# Side-chain changes in a minibinder against an anti-sigma factor antagonist

The target was an anti-sigma factor antagonist from Actinomycetota.

Target sequence: MTPRARRMGPSRTAARRWSHRARPSDDVGGEMLEIQVEQSDDYTVCRPVGELDAYTVNQFRETLASFAGVPRLVIDLSLVPFMDSAGLGALIGGIRRARENDGEVAVACNRPTLTRLLHTTGFDRIVEVTETLDGAIDAVQAAGSPRD

Starting minibinder sequence: QKKIDWKELAKEWAENREVFRAAGIPDSKLDEAIEKLAKGDLSDDEFLDALYNLFSFSEEFAKKLREERRKARQ

Predicted starting complex, target first:
Amino acid sequence: MTPRARRMGPSRTAARRWSHRARPSDDVGGEMLEIQVEQSDDYTVCRPVGELDAYTVNQFRETLASFAGVPRLVIDLSLVPFMDSAGLGALIGGIRRARENDGEVAVACNRPTLTRLLHTTGFDRIVEVTETLDGAIDAVQAAGSPRD
Amino acid sequence: QKKIDWKELAKEWAENREVFRAAGIPDSKLDEAIEKLAKGDLSDDEFLDALYNLFSFSEEFAKKLREERRKARQ
């Protein structure tokens, strides 16, 4: 089954001006990974589109590394239909780095299989996980703004 | 602000080996992690490091497996 991920009507999220990271790696035969980014004065959203696996994860890892110093980071997994252990490792590594720099981090995830894994491991007890992007944005804004 | 019951979480990991196997984590690695978890008193950062180490092992293994499959097709 290869249902086309909904590309979304732009009307409800069009107020956000997404940019795309410019340097995709072209070295393996995986699916293309688009990473949508929104940066504002208040928060940064990283939203990968497509499968996160060993063939696509390098771009995700590099993008998260570029946000290591931001004060509020949201990682939106709502457009990721599948993630393997390489994707999970990159996710956790990016969160770890952001927290080492005193960043607040939240994850938006609406996929039952991934949500179950995050819950079973206890990940969601130490990282805020919400069902929607707006929920994750609210979470990092509600935590205050500890800036050094 | 719910405190983690580390012994209870360790039991959950042991009862859900299938979930970890599907992520590529062998029972022997999981059992080592469960023993450390059950000793308890991890900070949030220490727990996050433990999760990273557990899944980073899987990432390296998955990469090697995919590279071997790539070479076999040449």

Every structure and every effect on binding described here was predicted by computation rather than measured.

## p.Ala23Leu

The change p.Ala23Leu, in binder helix 2, left predicted binding unchanged. Alanine had only grazed target Ser85, whereas leucine lay against target Asp84, Ser85, Leu88 and Leu117, with a hydrogen bond from its backbone to Ser85. The wider contact brought no evident benefit, and the starting design remained the running best.

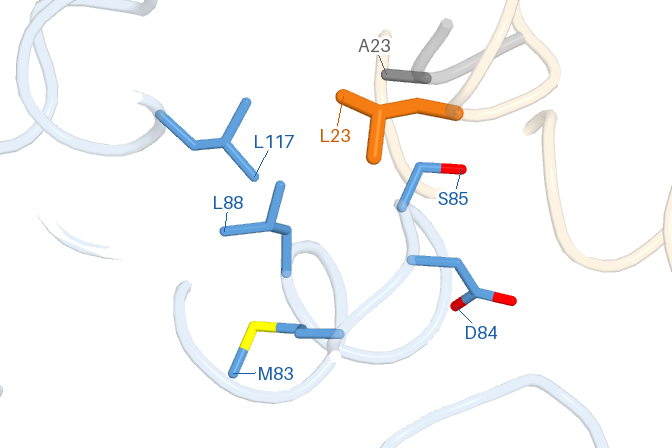
The p.Ala23Leu site, with the old side chain in gray, the new one in orange, and target Met83, Asp84, Ser85, Leu88 and Leu117 in blue. Throughout, dashed lines are the polar contacts of just the one model drawn; the text follows the consensus of the predictions, so the two can differ.

## p.Phe47Tyr

With p.Phe47Tyr, in binder helix 4, predicted binding was reduced. Both rings rested on target Gly122 and Ile126, and tyrosine added hydrogen bonds to the target backbone at Thr121, Gly122 and Phe123. Stripping water from its hydroxyl may have cost more than those bonds returned. Phenylalanine was retained.

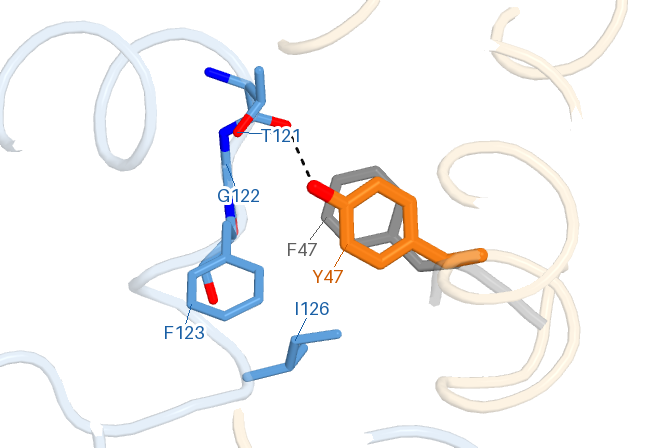
The p.Phe47Tyr change beside target Thr121, Gly122, Phe123 and Ile126.

## p.Asp49Glu and p.Ala62Leu

Combining p.Asp49Glu and p.Ala62Leu in helix 4 left predicted binding unchanged, and the pair was set aside. Binder Asp49 had formed a salt bridge with target Arg96, which the longer glutamate merely brushed. At position 62, a faint contact with target Ser85 gave way to equally faint ones with Ala54 and Ala86.

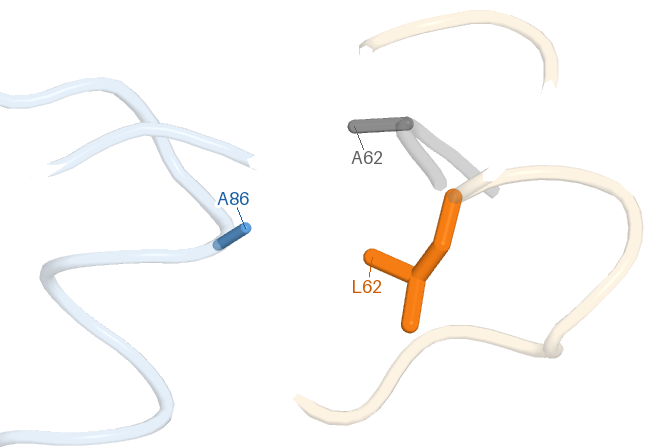
The p.Ala62Leu change near target Ala86, with the old binder superimposed on the new pose.

## p.Ala62Asn

After p.Ala62Asn, predicted binding was unchanged. The amide formed a hydrogen bond with target Ser85, which alanine had scarcely reached. Such a bond may do little more than replace one with water, and the change was not kept.

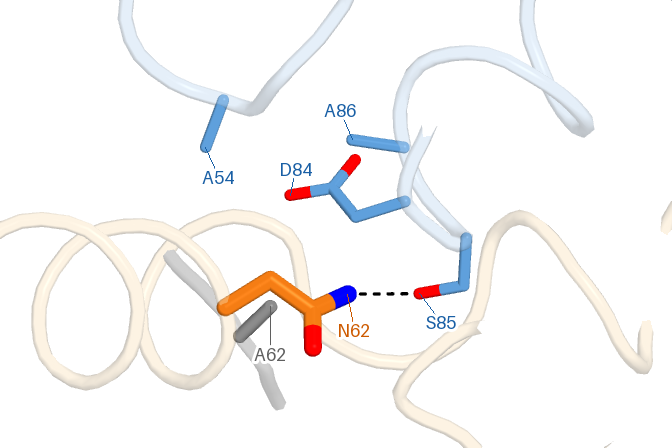
The p.Ala62Asn change among target Ala54, Asp84, Ser85 and Ala86.

## p.Phe20Gln and p.Leu51Ile

A variant carrying p.Phe20Gln in helix 2 and p.Leu51Ile in helix 4 had greatly reduced predicted binding and was discarded. Binder Phe20 had leaned on target Thr121, but glutamine found no lasting partner. Ile51 kept leucine's contact with target Phe123 and added Ile92 and Thr121.

Elsewhere, binder Tyr52 drew away from target Gly93 and Arg96, and binder Phe55 from target Ile92, although binder Asp44 gained a salt bridge with target Arg99. Either the loss of a nonpolar ring or the introduction of a β-branched side chain could have disturbed the fit.

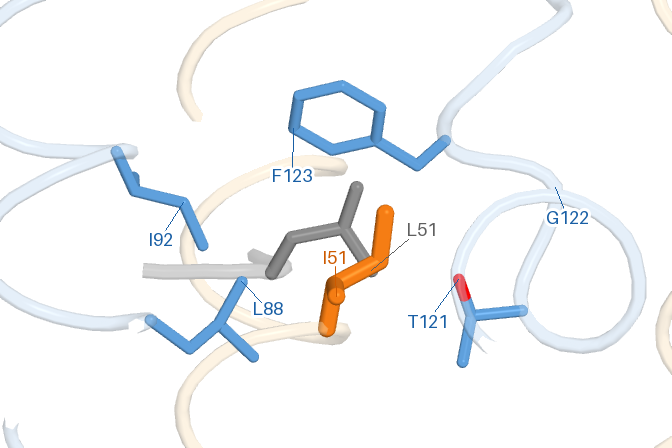
The p.Leu51Ile change facing target Leu88, Ile92, Thr121, Gly122 and Phe123.

## p.Arg66Tyr

The helix 4 change p.Arg66Tyr made no appreciable difference to predicted binding and was not adopted. Tyrosine preserved the contact with target Tyr55 but gave up the salt bridge to target Asp84, while binder Ser58 gained a hydrogen bond to target Ser85. The bridge was apparently dispensable or compensated.

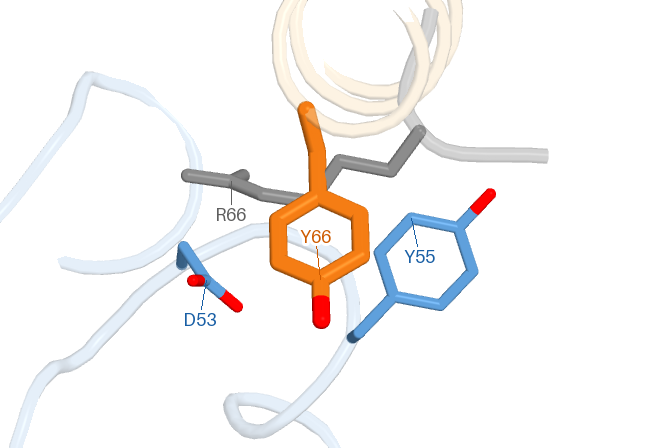
The p.Arg66Tyr change near target Asp53 and Tyr55, with the old binder superimposed on the new pose.

## p.Phe47Val, p.Asp49Glu and p.Tyr52Lys

Together, p.Phe47Val, p.Asp49Glu and p.Tyr52Lys in helix 4 sharply reduced predicted binding. Binder Val47 still met target Ile126 but no longer reached Gly122, and binder Glu49 maintained the salt bridge to target Arg96. Binder Tyr52 had stretched across target Gly89, Ile92, Gly93 and Arg96, of which lysine retained only Gly89.

New contacts from binder Trp6 to target Ile126 and binder Leu9 to target Gly122 did not rescue the variant, which was dropped. The smaller side chain at 47 and a positive charge near target Arg96 were both plausible causes.

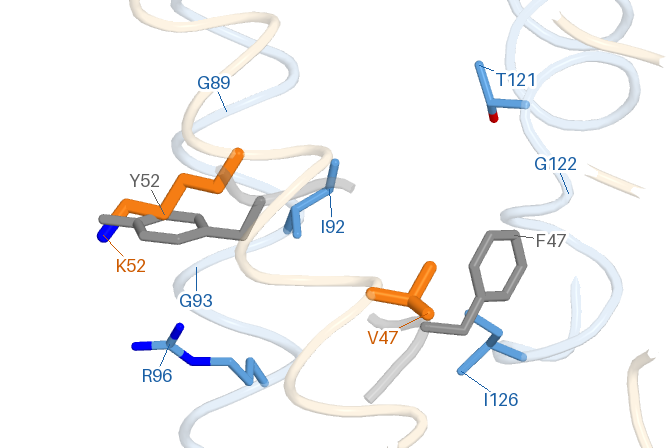
The p.Tyr52Lys and p.Phe47Val changes with target Gly89, Ile92, Gly93, Arg96, Thr121, Gly122 and Ile126.

## p.Trp13Tyr, p.Ala23Leu and p.Phe55Met

The combination of p.Trp13Tyr, p.Ala23Leu and p.Phe55Met, in helices 1, 2 and 4 respectively, improved predicted binding and became the running best. Binder Trp13 had hydrogen-bonded to the target backbone at Thr120 and Thr121; tyrosine kept the Thr121 bond and still rested against that residue. Binder Leu23 extended alanine's slight reach to target Asp84, Ser85 and Leu117, with its backbone bonded to Ser85. Binder Met55 met target Ser85 and Leu88, where phenylalanine had met Leu88, Ile92 and Thr121. Binder Leu9 also came against target Gly122.

Since p.Ala23Leu alone had been neutral, the gain seemed to need at least one of its companions. Slimmer side chains at 13 and 55 may have let the surfaces settle together.

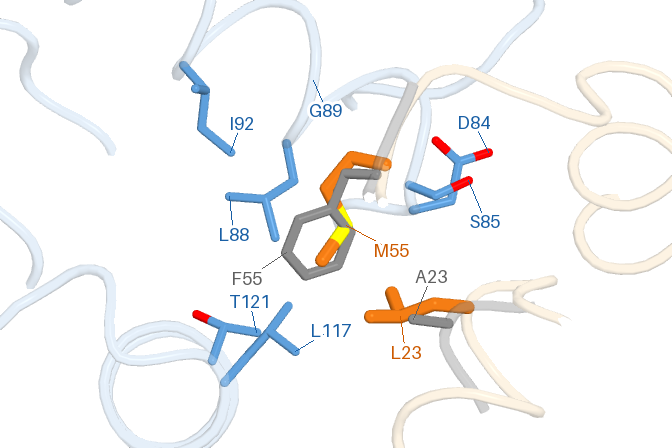
The p.Phe55Met and p.Ala23Leu changes with target Asp84, Ser85, Leu88, Gly89, Ile92, Leu117 and Thr121.

## p.Ser58Gly

With p.Ser58Gly, in helix 4, predicted binding was improved, and this variant took over as the running best. Serine had held no persistent target contact in the preceding design, whereas the glycine backbone hydrogen-bonded to target Ser85. Binder Val19 also reached target Thr120. Glycine usually destabilizes a helix, but here removing the side chain probably allowed a closer approach to the target.

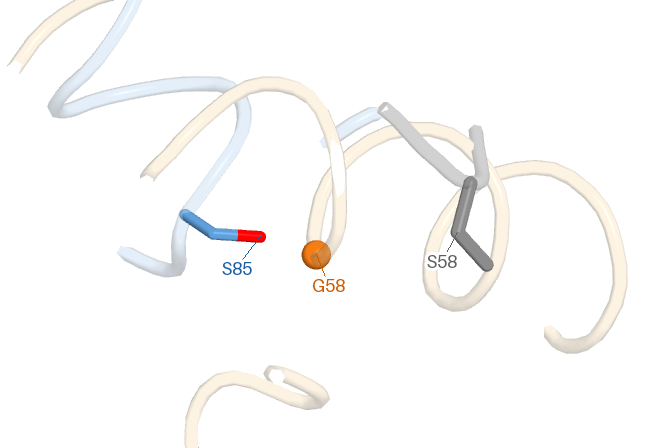
The p.Ser58Gly change beside target Ser85, with the old binder superimposed on the new pose.

## p.Asp44Lys

Reversing a charge in helix 4 through p.Asp44Lys left predicted binding unchanged. Both side chains lay against target Ile126, a nonpolar contact that presumably depended little on their charged ends. The running best stayed as it was.

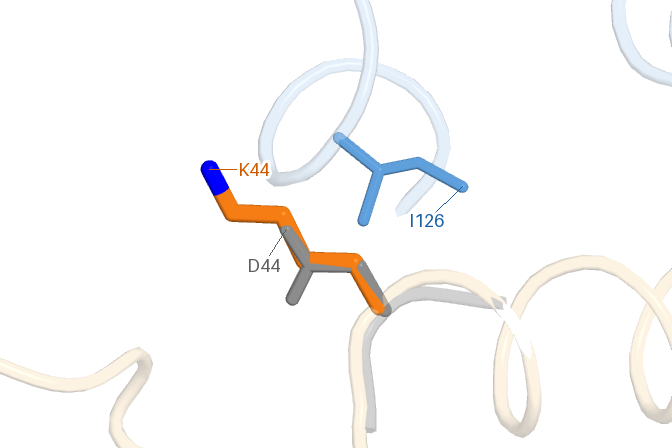
The p.Asp44Lys change next to target Ile126.

## p.Asp49Glu and p.Tyr52Gly

When p.Asp49Glu was paired with p.Tyr52Gly, predicted binding was unchanged, and neither was carried forward. Glutamate touched target Arg96 without the former salt bridge, and glycine reduced tyrosine's broad footprint to a glancing contact with target Ile92. Binder Leu51 gained contact with target Thr121, and binder Glu67 hydrogen-bonded to target Tyr55. These gains may have compensated, but the large ring at 52 was evidently not essential.

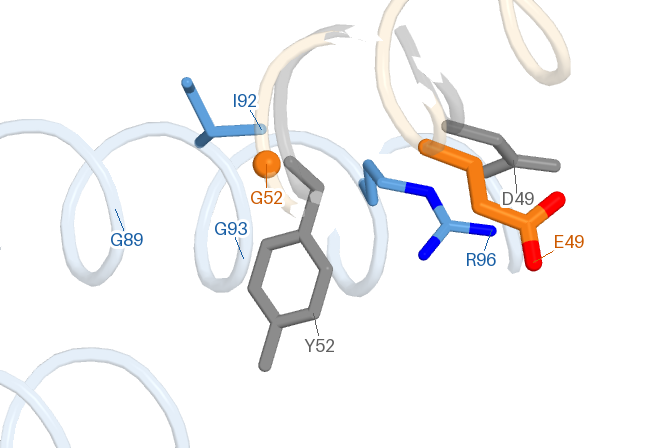
The p.Tyr52Gly and p.Asp49Glu changes opposite target Gly89, Ile92, Gly93 and Arg96.

## p.Lys71Arg

Near the end of helix 4, p.Lys71Arg had no discernible effect on predicted binding and was not retained. The charge was conserved, and neither side chain engaged the target consistently.

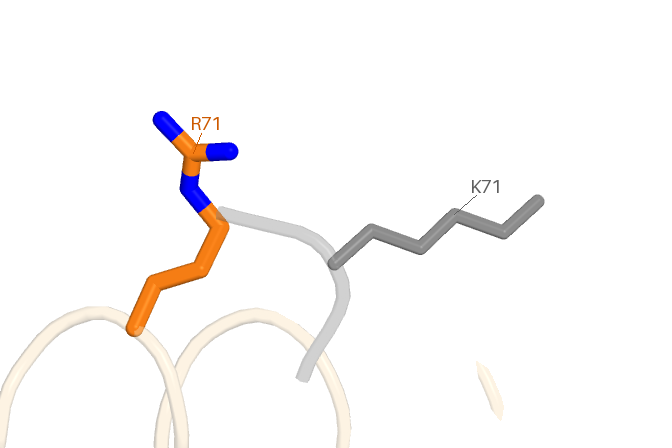
The p.Lys71Arg change, with the old binder superimposed on the new pose and no target residue near enough to draw.

## p.Asp44Glu and p.Met55Lys

The changes p.Asp44Glu and p.Met55Lys greatly reduced predicted binding and were rejected. In the running best, binder Asp44 touched target Ile126, and binder Met55 sat against target Ser85, Leu88 and Gly89. The variant could not be placed reliably on the target, so its contacts were unknown. Forcing a charge against nonpolar Leu88 seemed the likelier cause, given that position 44 had tolerated a charge reversal.

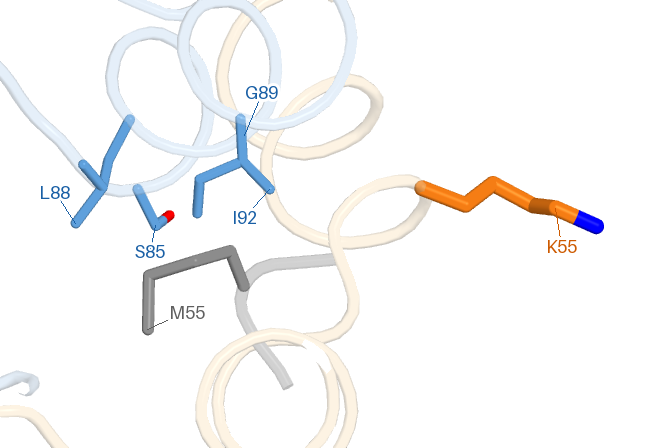
The p.Met55Lys change near target Ser85, Leu88, Gly89 and Ile92, with the variant superimposed on the earlier design's pose.

## p.Leu48His and p.Asp49Asn

Introducing p.Leu48His and p.Asp49Asn into helix 4 left predicted binding unchanged. Histidine kept leucine's contacts with target Ile92, Arg96 and Ile126 and added a hydrogen bond to the Ile92 backbone. Asparagine replaced the salt bridge to Arg96 with a hydrogen bond, while binder Asp45 took over the ion pair.

Binder Leu23 and Leu51 reached target Leu88 and Thr121, respectively, whereas binder Asp44, Tyr52 and Met55 parted from target Ile126, Arg96 and Gly89. Gains and losses appeared to balance, and the running best stood.

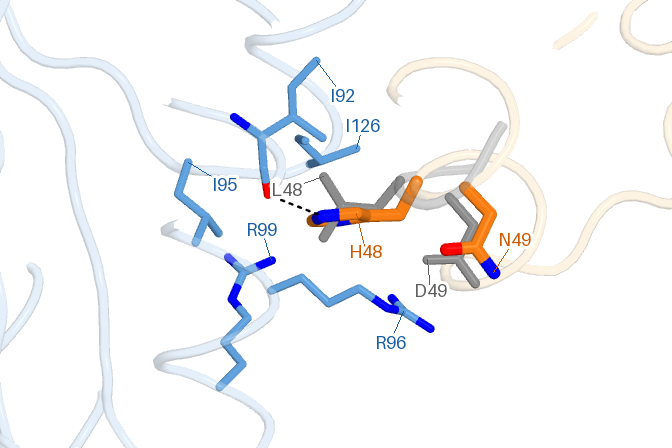
The p.Leu48His and p.Asp49Asn changes with target Ile92, Ile95, Arg96, Arg99 and Ile126.

## p.Tyr13Leu, p.Tyr52Arg and p.Glu59Pro

In the variant with p.Tyr13Leu, p.Tyr52Arg and p.Glu59Pro, predicted binding was reduced, so none was kept. Binder Leu13 touched target Thr121 but lacked tyrosine's hydrogen bond. Binder Arg52 held target Ile92 and Gly93 while losing Gly89 and Arg96. Binder Glu59 had provided a salt bridge to target Arg61, a backbone hydrogen bond to Ser85 and contact with Ala86; proline only skimmed the latter two.

Binder Gly58 also lost its bond to target Ser85, and binder Leu9 left target Gly122, although binder Ile4 reached target Ile126. Proline may have distorted helix 4, but its effect could not be separated from the others.

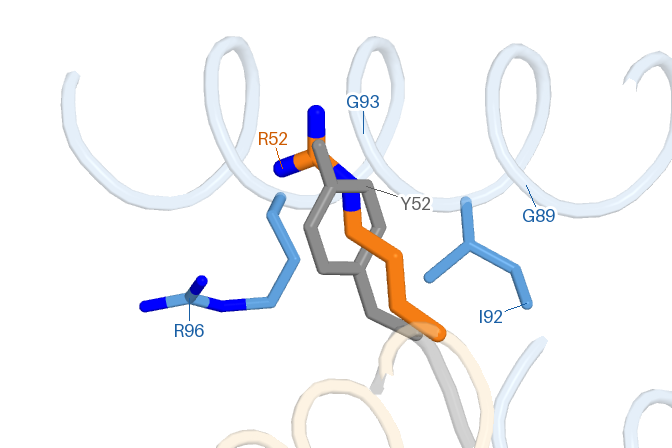
The p.Tyr52Arg change opposite target Gly89, Ile92, Gly93 and Arg96.

## p.Asp49Glu and p.Arg70Lys

The charge-conserving helix 4 changes p.Asp49Glu and p.Arg70Lys left predicted binding unchanged and were not adopted. Glutamate again met target Arg96 without a salt bridge. Binder Arg70 had rested on target Tyr55 and hydrogen-bonded to it and to the backbone of target Gly29, whereas lysine had no stable partner. These polar interactions probably contributed little.

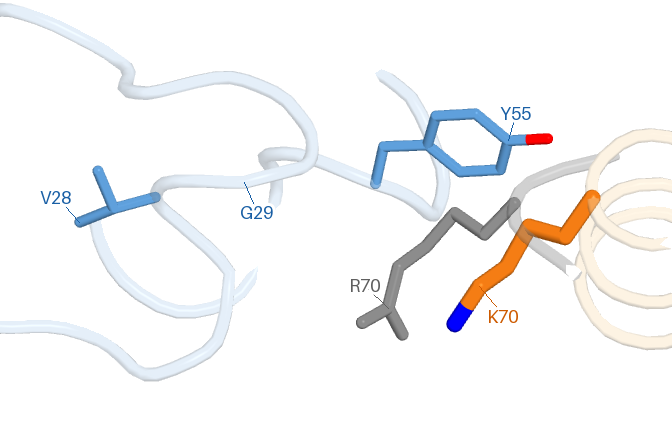
The p.Arg70Lys change near target Val28, Gly29 and Tyr55.

## p.Asp44Lys and p.Ala62Leu

Pairing p.Asp44Lys with p.Ala62Leu improved predicted binding, and both entered the running best. Lysine preserved aspartate's contact with target Ile126. Binder Ala62 had lightly touched target Ala54, Asp84 and Ser85, while leucine settled against Asp84. Binder Leu23 gained target Leu88, and binder Met55 lost target Gly89.

Because p.Asp44Lys alone had been neutral in the same background, the gain pointed to Leu62, possibly in concert with Lys44. That leucine had not helped the starting design when paired with p.Asp49Glu, so its value may have depended on the intervening changes.

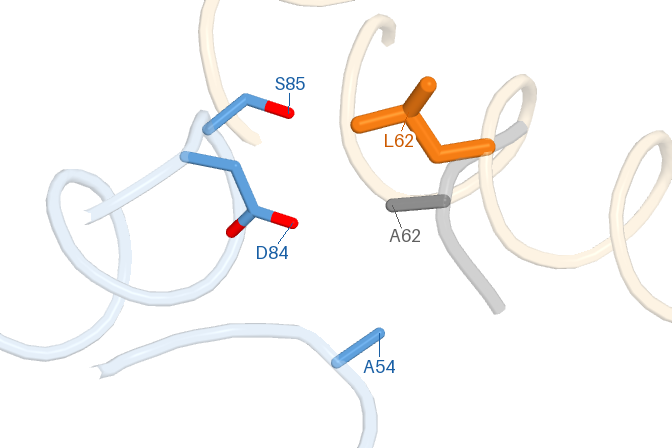
The p.Ala62Leu change beside target Ala54, Asp84 and Ser85.

## The resulting design and what the predictions favored

The best design overall carried p.Trp13Tyr, p.Ala23Leu, p.Asp44Lys, p.Phe55Met, p.Ser58Gly and p.Ala62Leu. Its predicted binding was greatly improved over the start, and its interface was modelled with confidence.

Final sequence: QKKIDWKELAKEYAENREVFRALGIPDSKLDEAIEKLAKGDLSKDEFLDALYNLMSFGEEFLKKLREERRKARQ

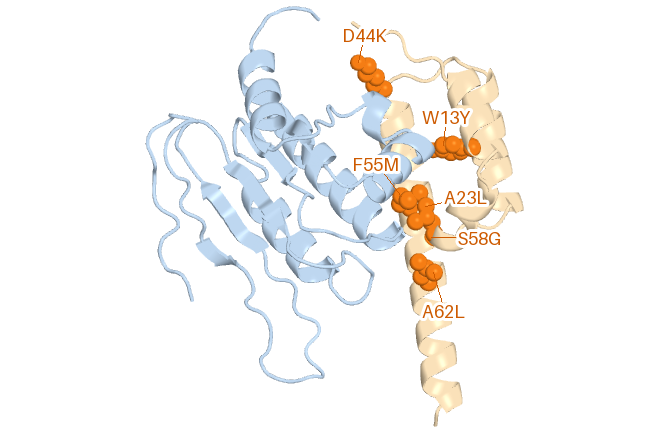
The whole final complex, with the target in pale blue, the binder in pale orange and side chains that differ from the start as orange spheres.

The predictions favored a largely nonpolar binding face. Binder Phe20 covered target Thr120 and Thr121, while binder Phe47, Leu48 and Leu51 covered the patch formed by target Ile92, Gly122, Phe123 and Ile126. At binder position 13, each running best had an aromatic side chain that hydrogen-bonded to the target backbone.

Every improvement included a change near target Asp84, Ser85 and Leu88. The favored binder arrangement there combined leucines at 23 and 62, an uncharged methionine at 55 and glycine at 58, with Glu59 pairing with target Arg61. Binder positions 44, 49, 66, 70 and 71 were more permissive, and 48 and 52 tolerated histidine and glycine, respectively.

The predictions disfavored a hydroxyl on the ring at binder position 47. Less certainly, since they appeared only in combinations, they also argued against leucine at 13, glutamine at 20, isoleucine at 51, valine at 47, a positive charge at 52 or 55, and proline at 59. Overall, they favored a close, mostly nonpolar fit over additional side-chain hydrogen bonds.